A nanobody against a YciI family protein

The starting design was a nanobody of 126 residues that sat against a YciI family protein from Telluribacter, holding it mainly through CDR2 and CDR3. Every structure here was predicted, and every statement about binding was inferred from those structures without measurement.

Target sequence: MLYVIHAYDYTDEQALQRRLEVRPQHLETVRQLKADGHFVIGGALLSPDDQMIGSMMVVDFADETSLRQWLDHDPYVQGRVWEKIDVKPFREAKV

Starting nanobody: QVQLVESGGGLVQAGGSLRLSCAASGRITGNYLIGWFRQAQGKEREFVATIFISVPLTYYTNSVKGRFTISRDDATNTVYLQMNSLKPEDTAIYYCAALNVFDDYDKPDEKTYSYWGQGTQVTVSS

Predicted starting complex, target first:
Amino acid sequence: MLYVIHAYDYTDEQALQRRLEVRPQHLETVRQLKADGHFVIGGALLSPDDQMIGSMMVVDFADETSLRQWLDHDPYVQGRVWEKIDVKPFREAKV
Amino acid sequence: QVQLVESGGGLVQAGGSLRLSCAASGRITGNYLIGWFRQAQGKEREFVATIFISVPLTYYTNSVKGRFTISRDDATNTVYLQMNSLKPEDTAIYYCAALNVFDDYDKPDEKTYSYWGQGTQVTVSS
Repeated sequence: MLYVIHAYDYTDEQALQRRLEVRPQHLETVRQLKADGHFVIGGALLSPDDQMIGSMMVVDFADETSLRQWLDHDPYVQGRVWEKIDVKPFREAKV
Repeated sequence: QVQLVESGGGLVQAGGSLRLSCAASGRITGNYLIGWFRQAQGKEREFVATIFISVPLTYYTNSVKGRFTISRDDATNTVYLQMNSLKPEDTAIYYCAALNVFDDYDKPDEKTYSYWGQGTQVTVSS
């Protein structure tokens, strides 16, 4: 099942610093997911002034429960980078 | 578009000091870091030091820690590398680079994320 994830960062003054401090660990975690064949597309969500304010990913998991368990170990969750995580089932449009 | 110009290289005796400057022009957002890299003759380019634009983070490779200091002047959009206690093994071409810190889940691609200066030669004689 494909899922789309919209994760939104905390907005406090140290939020970007926390993101940048744990970013290497986050990238490694997602690169492993990609190597395992579970990652479709993703990256940073940006404000109009080109600042990172969140993340979007499309991933392939058996169900939302297994996805939420994987997310719980993401360095951006554990490091208080992502404040809110929205998960929806997703169907790609053919265009 | 970002343009980078290095200056301050030269010949110095071991134990001496130099200060490199990297003047950046164009739009640099808070999602950039400015860094110094070096390439000795016959070797691959290696990381030296970096400073983030929007947060108080700096990093140094182990061989320069305690000897080199990276800093920036926001008013002039210039990054400095103060190099103290120089050793002959510090001899290299030093490059300034502006790197985007967006999350990228592919392998790094220099032409996608990087602006580089032309380099400035540092030569440390024994």

Numbering runs sequentially along each chain, with no antibody scheme. In CDR2, the binder's Phe52, Val55, Pro56 and Leu57 covered a helical patch of the target made of Leu16, Gln17, Leu20 and Glu21. In CDR3, Val101 and Phe102 met the target's Arg23 and Leu46, Tyr105 lay among His26, Leu27 and their neighbors, and Asp103, Asp104 and Asp106 faced basic target residues. Asn31 in CDR1 hydrogen bonded to the backbone of the target's Asp50. Each trial made swaps in the parent, the best design up to that point, and was compared with it.

Trial 1 changed Leu99 to Ile and Asp106 to Tyr, for a large predicted loss. Leu99 had no lasting target contact, while Asp106 formed a salt bridge with the target's Lys34. The variant could not be docked with confidence. Losing the charge pair may have mattered, but so may the altered branching at the base of CDR3.

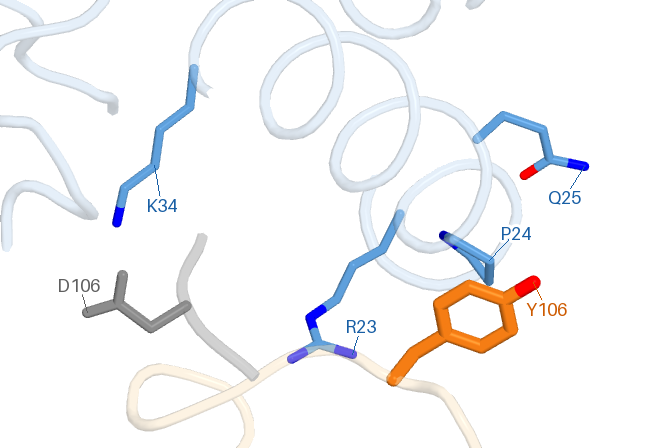
Asp106 to Tyr on the parent's pose near target Arg23, Pro24, Gln25 and Lys34, with the old side chain gray, the new one orange and the target blue. Throughout, dashed lines are the polar contacts of just the one model drawn; the text follows the consensus of the predictions, so the two can differ.

Trial 2 combined Gly30 to Ser, Asn31 to Arg, Leu57 to Asn and Asp103 to Val, and was strongly disfavored by the calculation. No reliable pose emerged. Gly30 had only grazed the target, but the other swaps put at risk the hydrogen bond to Asp50, the packing on Leu20, and Asp103's salt bridges to Arg19 and Arg23. Any of these could have contributed.

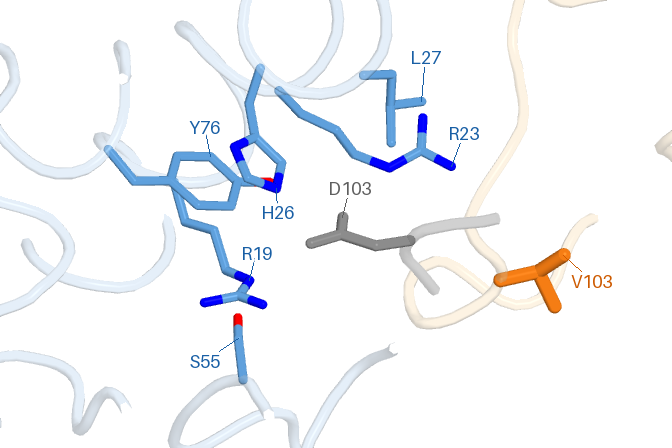
Asp103 to Val on the parent's pose, among target Arg19, Arg23, Leu27 and Tyr76.

In trial 3, Leu57 to Asp with Phe102 to Trp was predicted to weaken binding greatly. Leu57 had rested on the target's Gln17, Leu20 and Glu21, and Phe102 on Leu46; the variant's placement was uncertain. An aspartate beside Glu21 could be repelled, and the larger tryptophan ring might not fit.

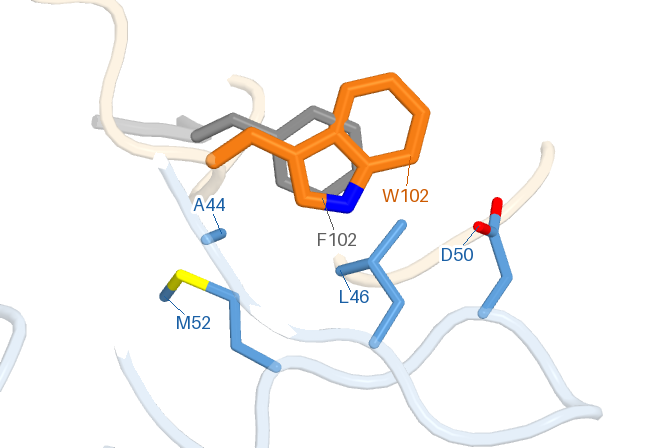
Phe102 to Trp near target Ala44, Leu46, Asp50 and Met52.

Trial 4, Phe102 to Arg and Asp104 to Ile, was computed to be very unfavorable. Both residues had made backbone hydrogen bonds, to the target's Arg23 and Arg31 respectively, and no convincing complex remained. Arginine plausibly suited the greasy Leu46 poorly, while isoleucine removed an acid from a basic neighborhood.

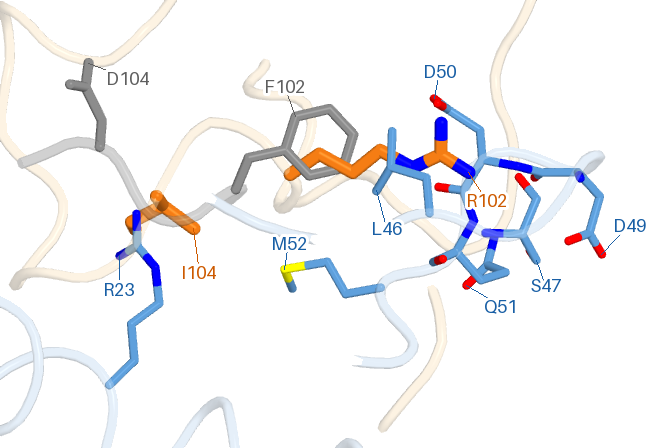
Phe102 to Arg and Asp104 to Ile on the parent's pose, with target Arg23, Leu46, Asp50 and Met52.

Asn31 to Leu and Tyr105 to Ser, in trial 5, brought a large predicted loss and left the pose undetermined. Leucine's side chain cannot make the hydrogen bond to the target's Asp50. Serine is too small to replace a ring that had packed on His26, Leu27, Val30, Phe39 and Gly42. Either defect might have been enough.

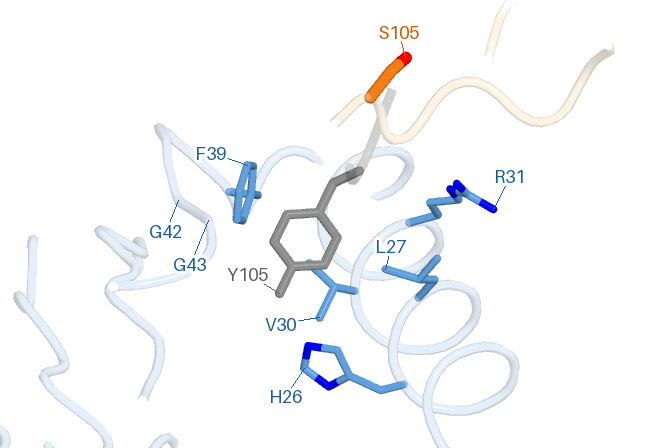
Tyr105 to Ser on the parent's pose, beside target His26, Leu27, Val30 and Phe39.

Trial 6 changed Thr29 to Asn and Gly30 to Lys, and the calculation favored it. The old residues had brushed the target around Gln51, whereas the new ones made no steady contact. The pose shifted, however. Asp103 exchanged its salt bridges and its packing on Leu27 for a backbone hydrogen bond to Arg23. Asp104 gained a salt bridge to Arg31, and Tyr105 a hydrogen bond to the backbone of Leu20. The benefit therefore seemed indirect. This design became the parent.

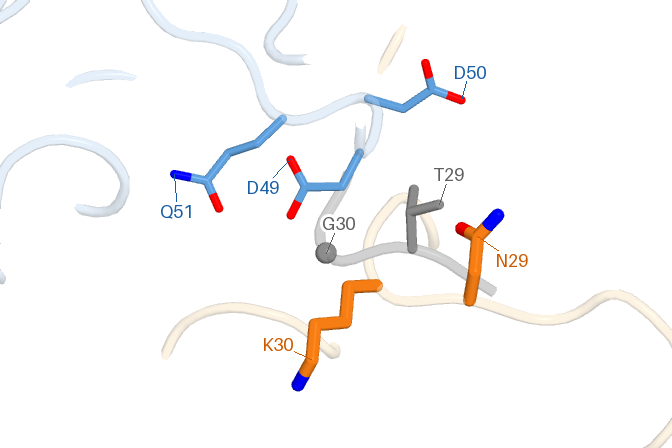
Gly30 to Lys and Thr29 to Asn, with target Asp49, Asp50 and Gln51.

Trial 7 made Pro56 to Leu and Leu57 to Phe, which were predicted to weaken binding sharply. Both old residues had packed on the target's Gln17, with Leu57 also reaching Leu20 and Glu21, and the variant had no dependable pose. Keeping the pair hydrophobic was not enough, perhaps because proline's rigidity or leucine's shape mattered.

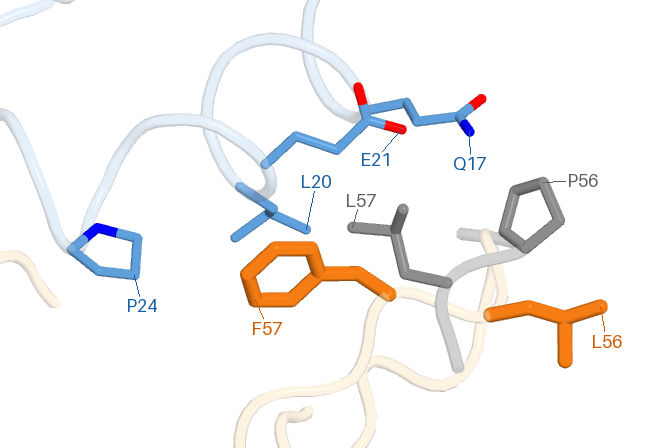
Leu57 to Phe and Pro56 to Leu, with target Gln17, Leu20, Glu21 and Pro24.

For trial 8, Pro56 to Ile with Asp106 to Tyr, the result was a large predicted loss. In the shifted parent, Asp106 lay against the target's Pro24, and Pro56 still met Gln17. The variant could not be placed reliably. As in trial 7, removing proline may have loosened CDR2, although neither trial tested that alone.

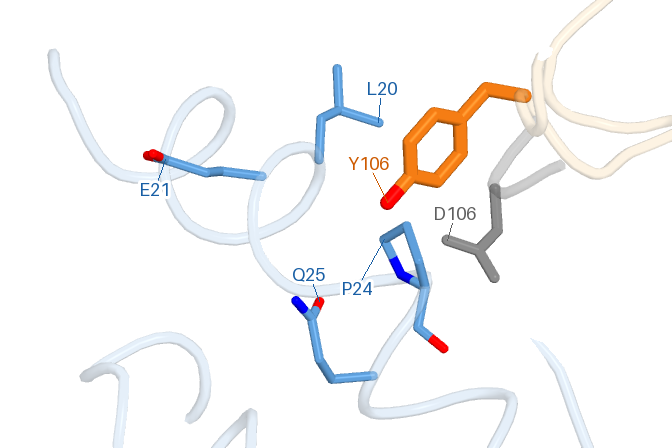
Asp106 to Tyr on the parent's pose, near target Leu20, Glu21, Pro24 and Gln25.

Trial 9, Ser54 to Asp and Tyr59 to Gln, was heavily disfavored by the calculation. Ser54 had only skimmed the target's Leu16 and Leu20, and Tyr59 its Glu21, yet the pose became uncertain. Such light contacts explain little, though a charge beside two leucines could be costly.

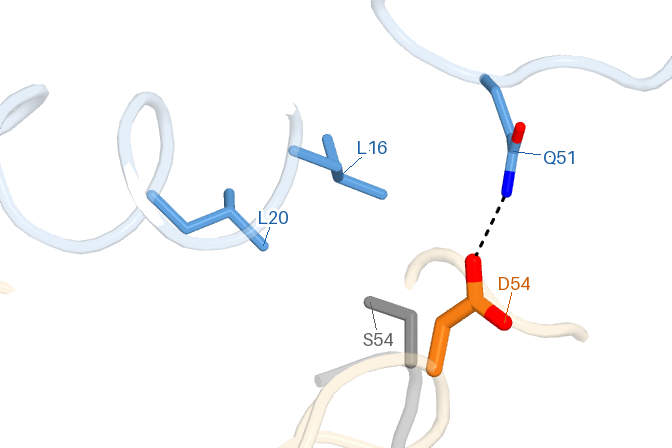
Ser54 to Asp near target Leu16, Leu20 and Gln51.

In trial 10, Asp103 to Arg and Asp106 to Glu were computed to be highly unfavorable. Asp103 had bonded through its backbone to the target's Arg23, and Asp106 had touched Pro24; no trustworthy pose survived. Placing one arginine near another suggests repulsion, but the two swaps could not be separated.

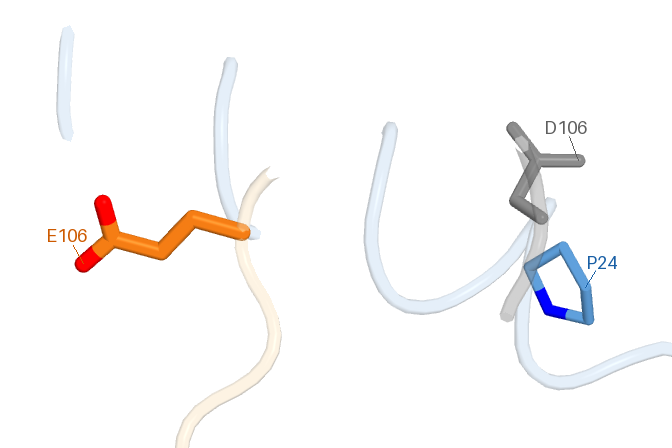
Asp106 to Glu on the parent's pose, beside target Pro24.

Trial 11 paired Ile53 to Leu with Asp106 to Tyr and gave a predicted gain. Position 53 stayed clear of the target, and Tyr106 only grazed Pro24. Tyr105 gained packing on Leu27, while Leu57 lost Gln17 and both Phe102 and Asp103 lost their backbone bonds to Arg23. These contacts do not readily explain the gain. Tyr106 was evidently acceptable here, which points toward the Pro56 swap as the problem in trial 8. Both swaps were carried forward.

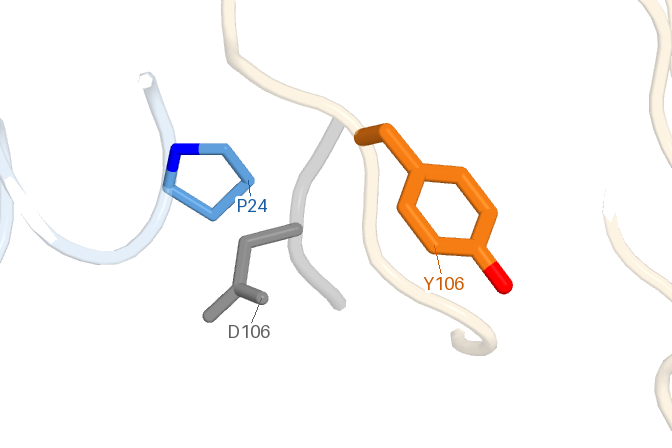
Asp106 to Tyr beside target Pro24.

Trial 12 changed Tyr105 to Ala and Tyr106 to Glu, and was predicted to weaken binding. Tyr105 had covered the target's Pro24, Leu27 and Glu28 and hydrogen bonded to Glu28, and alanine kept none of this. Glu106 found a salt bridge with Arg31, which apparently could not make up for the missing ring.

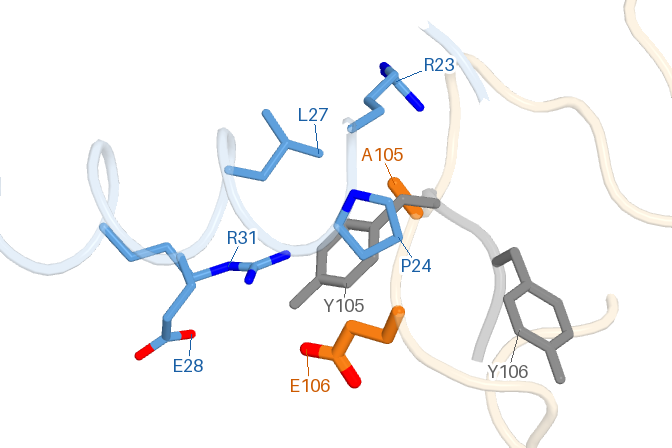
Tyr105 to Ala and Tyr106 to Glu, with target Pro24, Leu27, Glu28 and Arg31.

With Tyr59 to Phe and Tyr105 to Lys, trial 13 suffered a large predicted loss and yielded no clear pose. The first swap removed only a hydroxyl from a residue at the fringe, near the target's Glu21. The second seems the likelier cause, since lysine might pair with Glu28 but offers no flat face for Pro24 and Leu27.

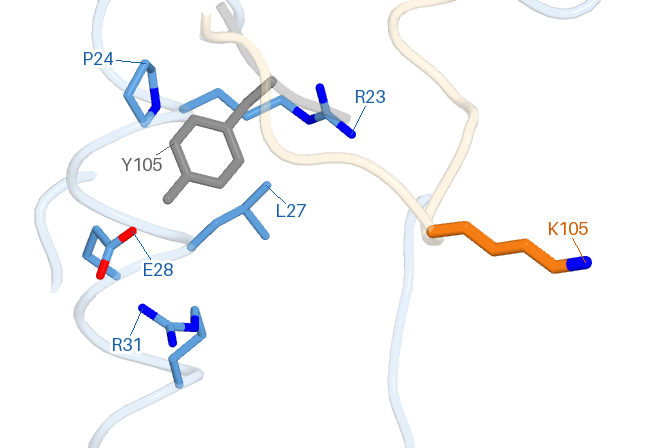
Tyr105 to Lys on the parent's pose, with target Arg23, Pro24, Leu27, Glu28 and Arg31.

Trial 14, Lys30 to Arg and Ser54 to Ala, was computed to be markedly unfavorable. Arg30 brushed the target's Gln51, Ala54 kept serine's light touch on Leu16 and Leu20, and Tyr105 added packing on Arg31. The contacts leave this outcome unexplained.

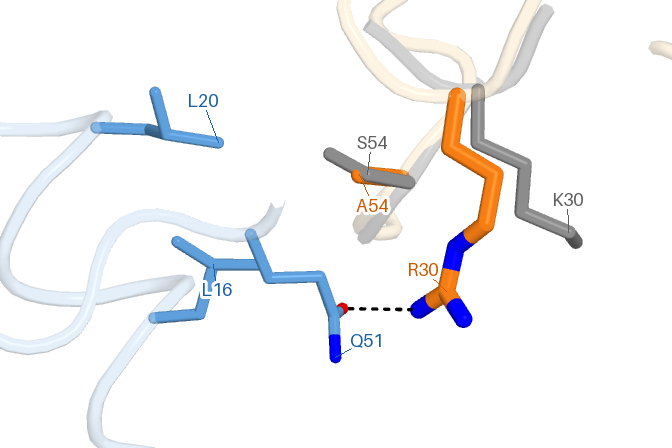
Ser54 to Ala and Lys30 to Arg, with target Leu16, Leu20 and Gln51.

In trial 15, Asp103 to Glu and Lys107 to Pro were predicted to strengthen binding. Neither old residue had a steady contact in this parent. Glu103 restored the backbone hydrogen bond to the target's Arg23, and Asp104 again paired with Arg31. Tyr105 left Leu27, packed on Arg23 and bonded to the backbone of Leu20. Pro107 stayed off the target but may have stiffened CDR3 in a useful shape. This became the new parent.

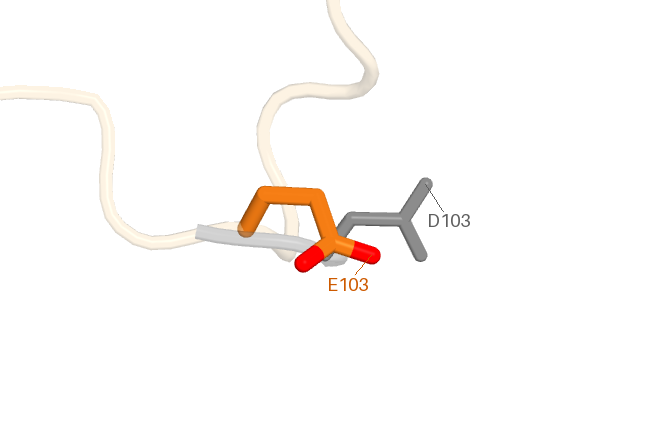
Asp103 to Glu, with no target residue close enough to be drawn.

Trial 16 made Asn29 to Thr, Leu33 to Met, Asn100 to Ser and Lys111 to Arg, together computed to be favorable. None of these positions held a steady target contact before or after, but Leu57 regained its packing on the target's Gln17. The effect was presumably on loop support. All four were kept, and the return of Thr29 showed that the improved design did not need asparagine there.

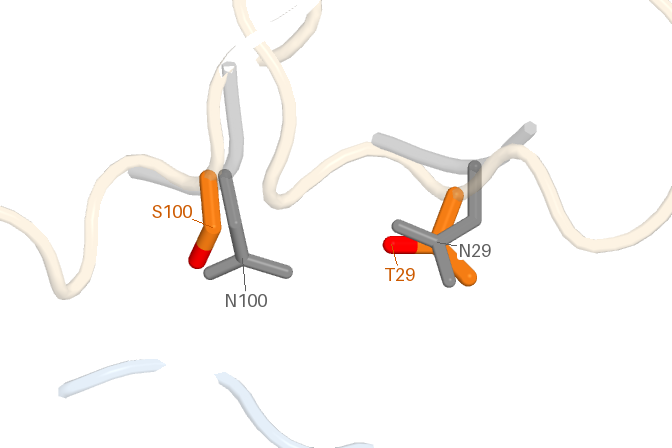
Asn29 to Thr and Asn100 to Ser, with no target residue close enough to be drawn.

The design from trial 16 was the best overall, with a confidently modelled interface and a large predicted gain over the start. It differed from the start by Lys30, Met33, Leu53, Ser100, Glu103, Tyr106, Pro107 and Arg111.

Final nanobody: QVQLVESGGGLVQAGGSLRLSCAASGRITKNYMIGWFRQAQGKEREFVATIFLSVPLTYYTNSVKGRFTISRDDATNTVYLQMNSLKPEDTAIYYCAALSVFEDYYPPDERTYSYWGQGTQVTVSS

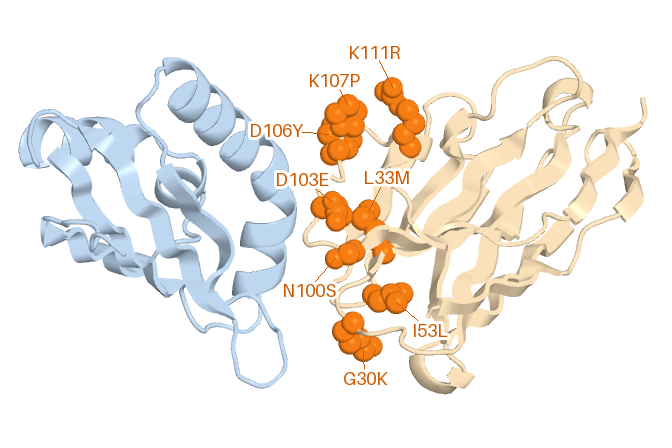
The final complex, with the target pale blue, the binder pale orange and side chains that differ from the start as orange spheres.

For this target, the predictions favor a closely fitted hydrophobic CDR2, with the binder's Phe52, Val55, Pro56 and Leu57 covering the helix around the target's Gln17 and Leu20. They also favor Asn31 as a hydrogen bond partner for the backbone of Asp50. In CDR3, they favor Phe102 on the target's Leu46 and Met52, a backbone at positions 101 to 103 that can bond to Arg23, and acids at 103 and 104, the latter pairing with Arg31. Tyrosine is preferred at 105, against Arg23 and Pro24, and is accommodated at 106.

The calculations disfavored every variant that replaced Asn31, Ser54, Pro56, Leu57, Phe102 or Tyr105, or removed the acid at 103 or 104. Because swaps always came in groups, these are cautions rather than individual verdicts. The predicted gains came from sets that left those residues intact and mostly changed the loops around them.